Engineer: Which surface does the binder cover? The target is a DNA-binding protein from Streptosporangiales, possibly a single domain of it, and the design is an 87-residue minibinder.

Target sequence: MTFTSPDIPDHEGFAAPVLPTGESAPSAAAFTKTFVGYQAACSCGWTDRRRFPATPEGAKETEYRWWSRHAAPLIAAAPPGELVARSNLLCERITGLAAERPLAALALLSQVESWQRTLLDQAVAQARENGASWAQIGEAMGISKQSAHERFRAQVSS

Starting binder: DEAEKYEKELKKLLKSKNASKKEYKRIGRKLIKLAPENKRQIIAWLRLLFRKAQKKAKKYGLTEKQVERQKKIRREVIAELRKEFLS

Folding the sequences together gives this model.
């Protein structure tokens, strides 16, 4: 059984079997052998440290750990699907514009770059005001904690 | 054992610059058939390994173009395994 949410389609959770040897990471061998427990894991690379018995109840606890410790924070941080769809449509329209009227596309992209920088700065500032760590900001942007902190250092001082 | 054999083959393939969709699918099918009750978990585990390989692609010597090609092939492999075993 795997655990999924349409709000985070890149994340597929599963109860990884734990071997008697106590291996901490899932392996193909663990799916074919007698196992002694479960550990929540995700296709994105996330793993829970907590382990549960190899019972139906242990599997349910493992699923709950995936939902509560991994999925819920990701869902809360996920951009609204409607806005993602509008963003994808804009990308398609600019691609078409570039093919037909490349100078117009360049002018538009220059404007997008300008206000995208402004919006990014505003979002980071609001996240920091709300108590978000640089690690959380980096994760949201797909960059390291160090990169996020360095990139937005001057913003905090202003 | 047999699962460890296929996992070793898969790990070699993940380091390859020219791994094909057919090669990934063959190994994926073999692993799923060894434990069909765990087919969903095995596919999720394959996604995990593909992500790890993508992070290590520079270390394996893949160019940016080769990385993007392998990323596309691996996505297609996951979609096709899901269609074959989970439909």

Analyst: It covers mostly loops, plus a short helix. The target offers nonpolar surface at Phe14, Pro26 and Phe31, acidic residues at Asp10 and Glu12, and a loop running through Ser43, Cys44 and Gly45. The binder's third helix supplies most of the contacts. All structures and binding outcomes here are computed, not measured.

Engineer: How does a variant with D1S and L48Y compare with the starting design in affinity?

Analyst: It is predicted to outperform it by a wide margin, and becomes the current lead. On the binder's third helix, Leu48 rests against target Ser43 and Gly45. Tyr48 keeps those contacts, reaches target Phe14, Pro26, Cys42 and Thr47, and adds a backbone hydrogen bond with Ser43. Its broad ring plausibly fills space that leucine leaves open. At the binder's tip, Ser1 gives up the salt bridge from Asp1 to target Lys33. This variant alone cannot divide the credit between the mutations.

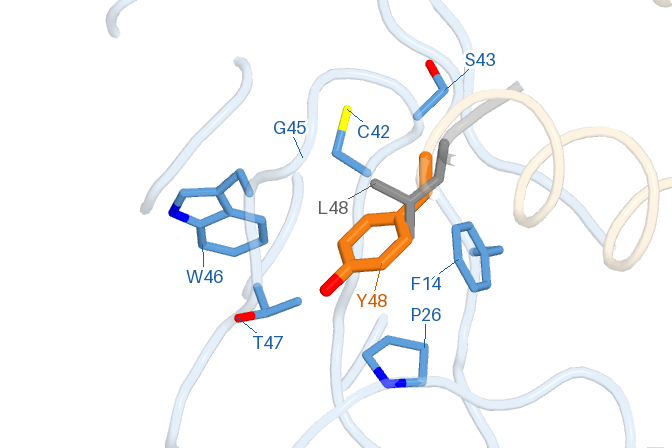
L48Y among target Phe14, Pro26, Ser43, Gly45 and Thr47, with the old side chain gray, the new one orange and target residues blue. Only one of the repeated predictions is pictured each time, with dashes for its possible hydrogen bonds; the discussion ignores those that don't recur across predictions.

Engineer: What does K72E do to affinity?

Analyst: It reduces predicted affinity, so Lys72 stays. Neither lysine nor glutamate makes a lasting target contact from this position on the binder's fourth helix. Binder Lys52 gains a contact with target Gly45, but that does not explain the decline.

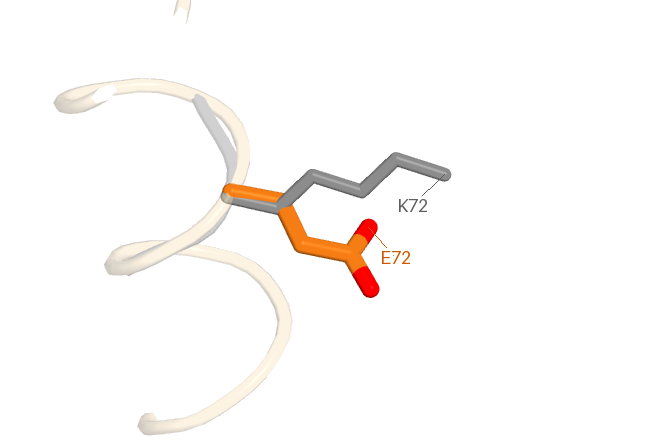
K72E, with the old binder laid onto the new pose and no target residue close enough to draw.

Engineer: Would I regret ordering Q41Y with R51W?

Analyst: Probably, since modelled binding gets far worse, and neither is kept. In the current lead, binder Gln41 lies against target Met1 and Phe31, and binder Arg51 against target Cys44. The variant cannot be placed reliably on the target. Bulky rings may fit poorly at these third-helix sites, but either mutation could be responsible.

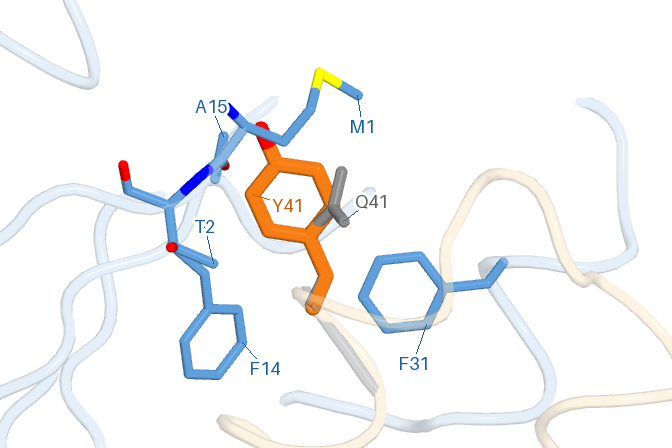
Q41Y, with the variant laid onto the earlier design's pose, near target Met1, Thr2, Phe14 and Phe31.

Engineer: Does R51F with K52H favor or disfavor binding?

Analyst: The pair disfavors binding in the prediction and is dropped. Binder Phe51 keeps arginine's contact with target Cys44 and adds Gly45. Binder His52 leans on that glycine and hydrogen-bonds to its backbone, where Lys52 only grazes it. Elsewhere, binder Ala35 loses contact with target Phe31. The local gains bring no overall benefit, and the contacts do not settle why.

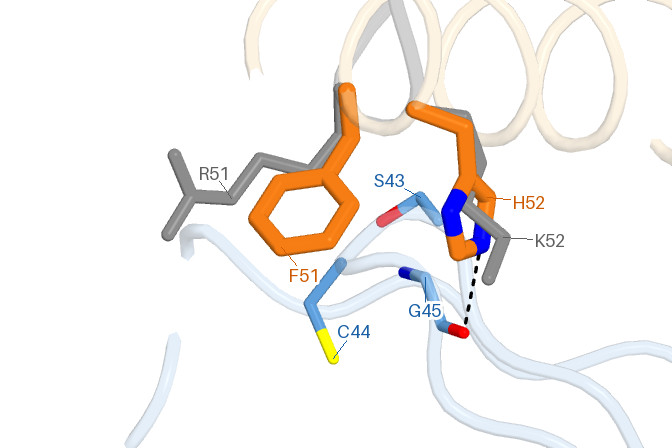
R51F and K52H beside target Ser43, Cys44 and Gly45.

Engineer: Following A3V and R47F, how does the binder compare with the current lead?

Analyst: It is expected to bind far worse, so the lead stands. Ala3, on the binder's first helix, touches target Ala29 and Thr32. Arg47, on its third, forms a salt bridge with target Glu12, hydrogen-bonds to the Asp10 backbone and rests on Ser43. The variant has no dependable bound arrangement. Phenylalanine cannot replace those polar interactions, which is a likely cause, though valine may contribute.

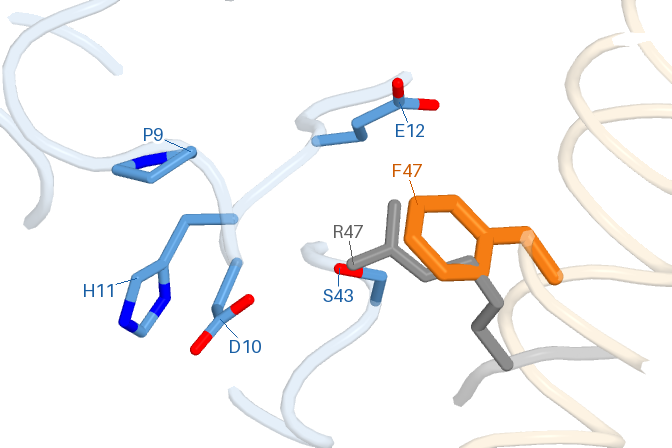
R47F near target Asp10, Glu12 and Ser43.

Engineer: Is binding preserved, improved or reduced following Y48F?

Analyst: Predicted binding is preserved, and the lead keeps Tyr48. Binder Phe48 still meets target Phe14, Pro26, Gly45 and Thr47 and retains the backbone hydrogen bond with Ser43, although packing against Cys42 and Ser43 falls away. The tyrosine hydroxyl appears dispensable.

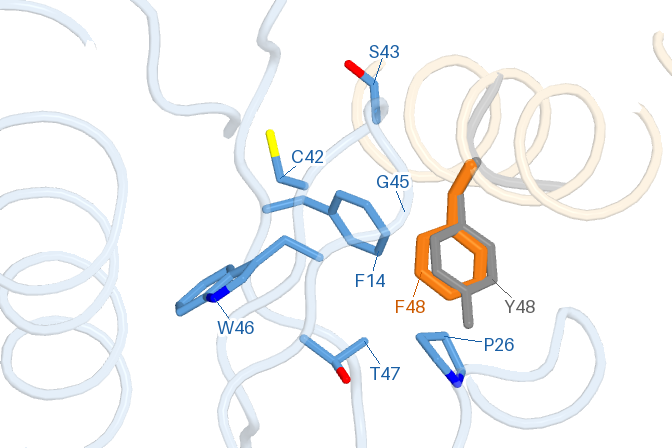
Y48F among target Phe14, Pro26, Cys42, Ser43, Gly45 and Thr47.

Engineer: How does Y48W compare with the current lead in affinity?

Analyst: Its computed affinity matches the lead closely, so tyrosine remains. Binder Trp48 covers target Phe14, Pro26, Ser43 and Gly45, loses Cys42, and adds hydrogen bonds to Thr47 and the Gly45 backbone. Binder Lys52 also bonds to that backbone. The site seems to accept different aromatic rings, and the new bonds may merely replace bonds to water.

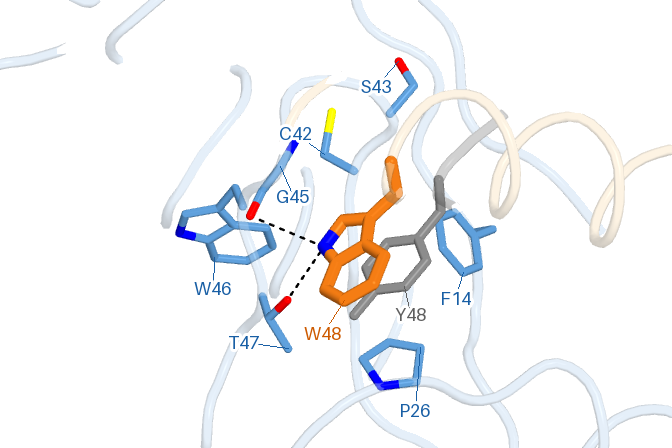
Y48W among target Phe14, Pro26, Ser43, Gly45 and Thr47.

Engineer: What does R40E do to affinity?

Analyst: It sharply reduces predicted affinity and is discarded. Arg40, early in the binder's third helix, only brushes target Thr2, and Glu40 only brushes target Met1 and Thr2. Such faint contacts do not explain the loss. One possibility is longer-range repulsion between the new negative charge and the target's acidic residues.

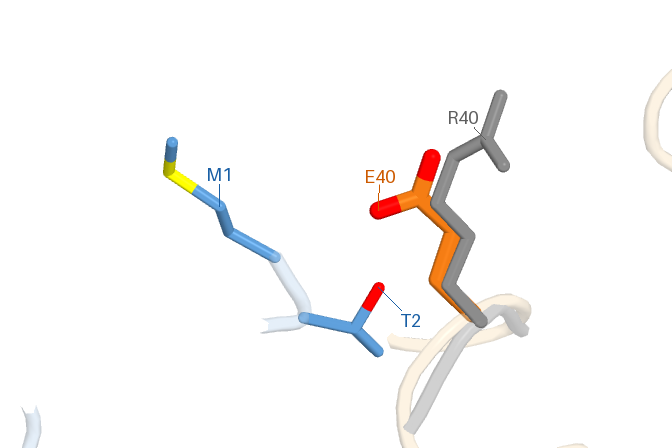
R40E beside target Met1 and Thr2.

Engineer: Is L34M together with R40E something I'd regret ordering?

Analyst: Probably, as binding is predicted to be far worse, and the lead is unchanged. Leu34, on the binder's second helix, skims target Thr32, much as binder Arg40 skims target Thr2. The variant's placement is too uncertain to read new contacts. R40E is damaging enough alone that methionine's effect remains unknown, except that it provides no rescue.

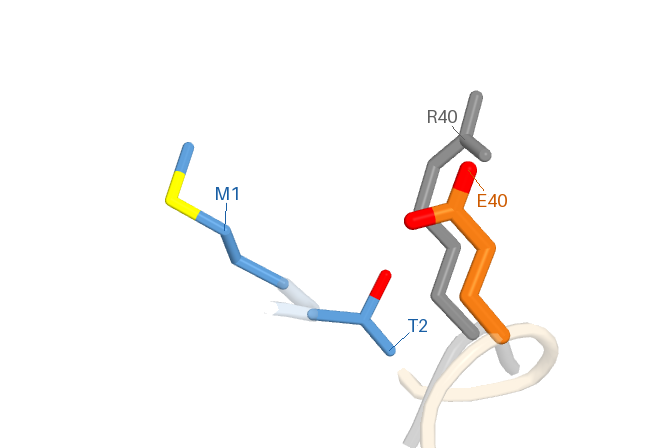
R40E in the variant also carrying L34M, beside target Met1 and Thr2.

Engineer: Does R47E favor or disfavor binding?

Analyst: It strongly disfavors modelled binding, so binder Arg47 stays. No convincing complex emerges. Glutamate would put a negative charge where arginine pairs with target Glu12 and bonds to the Asp10 backbone. Losing those interactions could explain both this variant and the one containing R47F, with repulsion a possible extra cost here.

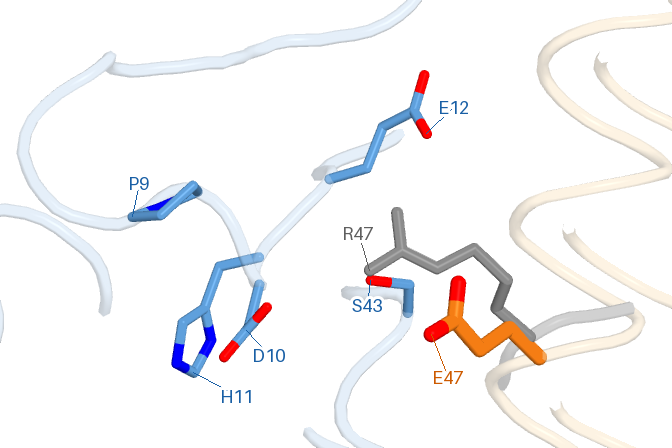
R47E near target Asp10, Glu12 and Ser43.

Engineer: Following A53G, how does the binder compare with the current lead?

Analyst: It is predicted to bind better and becomes the current lead, retaining D1S and L48Y. Neither alanine nor glycine holds a target contact from this third-helix position. Elsewhere, binder Ala3 gains target Ala28 and binder Leu34 settles against target Thr32, while binder Glu7 loses its hydrogen bond to target Ser27 and binder Ala35 leaves target Phe31. Glycine usually destabilizes helices, but might allow a small adjustment here. The contacts give no clear explanation.

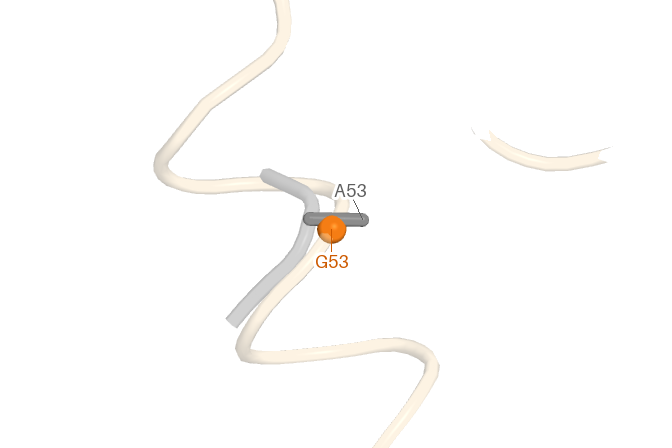
A53G, with no target residue close enough to draw.

Engineer: Is binding preserved, improved or reduced following L62F and K65S?

Analyst: Preserved, according to the prediction, and neither is carried forward. Binder position 62 lies in a loop and position 65 in the fourth helix, and neither engages the target consistently before or after. Binder Lys52 picks up target Gly45 without evident benefit.

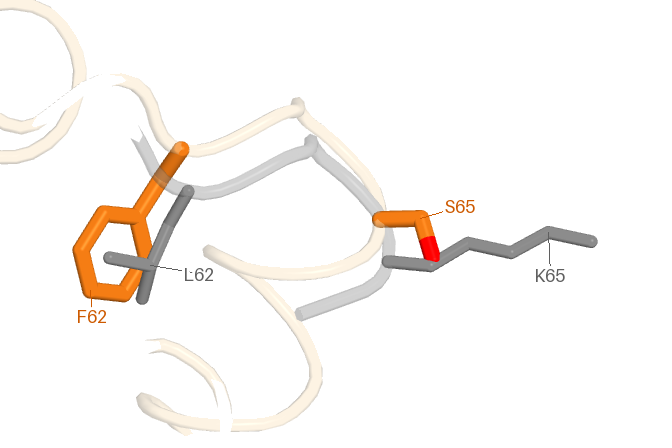
L62F and K65S, with no target residue close enough to draw.

Engineer: How does Y48L compare with the current lead in affinity?

Analyst: It falls far short in predicted affinity, so Tyr48 stays. Binder Leu48 still touches target Pro26, Ser43 and Gly45 but loses Phe14, Cys42 and Thr47, and binder Trp45 loses a hydrogen bond to the target's Pro26 backbone. New hydrogen bonds from binder Leu48 and Arg51 to the target backbone do not compensate. This reversal isolates position 48 and supports L48Y as the main source of the earlier gain with D1S. All three aromatics reach target Phe14 and Thr47, suggesting that a ring's span is what matters.

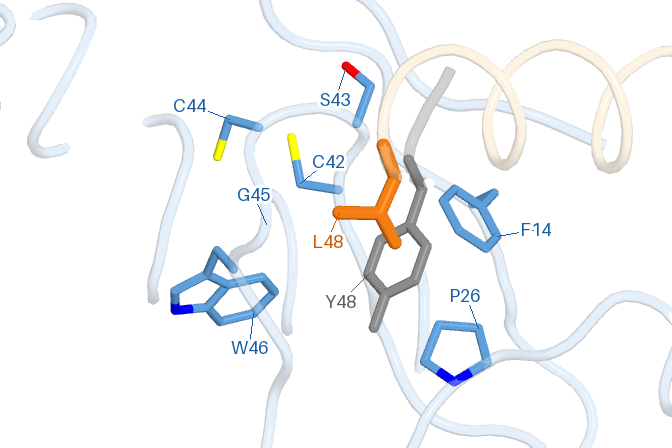
Y48L among target Phe14, Pro26, Cys42, Ser43 and Gly45.

Engineer: What does L34R do to affinity?

Analyst: It lowers computed affinity and is not adopted. Binder Leu34 sits against target Thr32 in the current lead, whereas Arg34 scarcely reaches it. A compact nonpolar side chain probably suits threonine's methyl group better than a long, charged one.

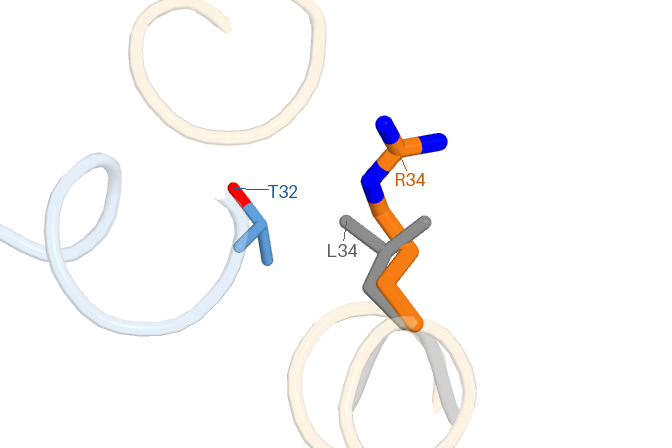
L34R beside target Thr32.

Engineer: Would I regret ordering E37D with K39P?

Analyst: Not really, since expected binding is about the same, but the lead stays as it is. Binder positions 37, in a loop, and 39, at the start of the third helix, have no persistent target contact in either version. Proline is often tolerated at a helix's start, which may apply here. Binder Leu34 loses target Thr32 and binder Asn38 loses its hydrogen bond to the target's Phe31 backbone, so neither contact looks essential.

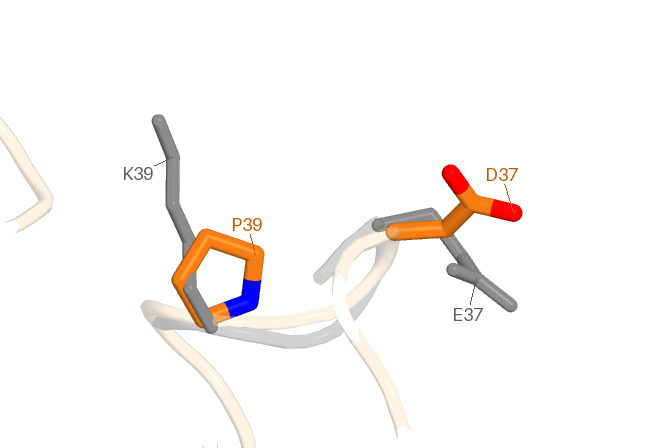
E37D and K39P, with no target residue close enough to draw.

Engineer: Which design is best overall?

Analyst: The one carrying D1S, L48Y and A53G. It is predicted to bind far better than the start, with a confidently modelled interface.

Its sequence: SEAEKYEKELKKLLKSKNASKKEYKRIGRKLIKLAPENKRQIIAWLRYLFRKGQKKAKKYGLTEKQVERQKKIRREVIAELRKEFLS

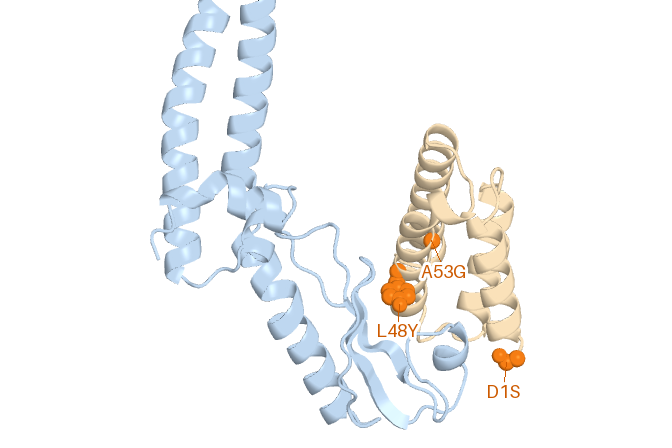
The whole final complex, with the target pale blue, the binder pale orange and the changes D1S, L48Y and A53G as orange spheres.

Engineer: What does this target want from a binder?

Analyst: The predictions favor an aromatic ring at binder position 48, spanning target Phe14, Pro26 and the Gly45 loop. Tyrosine, phenylalanine and tryptophan serve comparably. They also favor binder Arg47 facing target Glu12, leucine over arginine at binder position 34, and, for less clear reasons, binder Gly53.

Binder Trp45 and Ile42 cover target Phe31, while binder Glu4 and Arg82 form salt bridges with target Lys33 and Glu12, respectively, though no variant tests these positions.

The predictions argue against leucine at binder position 48, glutamate at 40, 47 or 72, and the pairs Q41Y with R51W and R51F with K52H.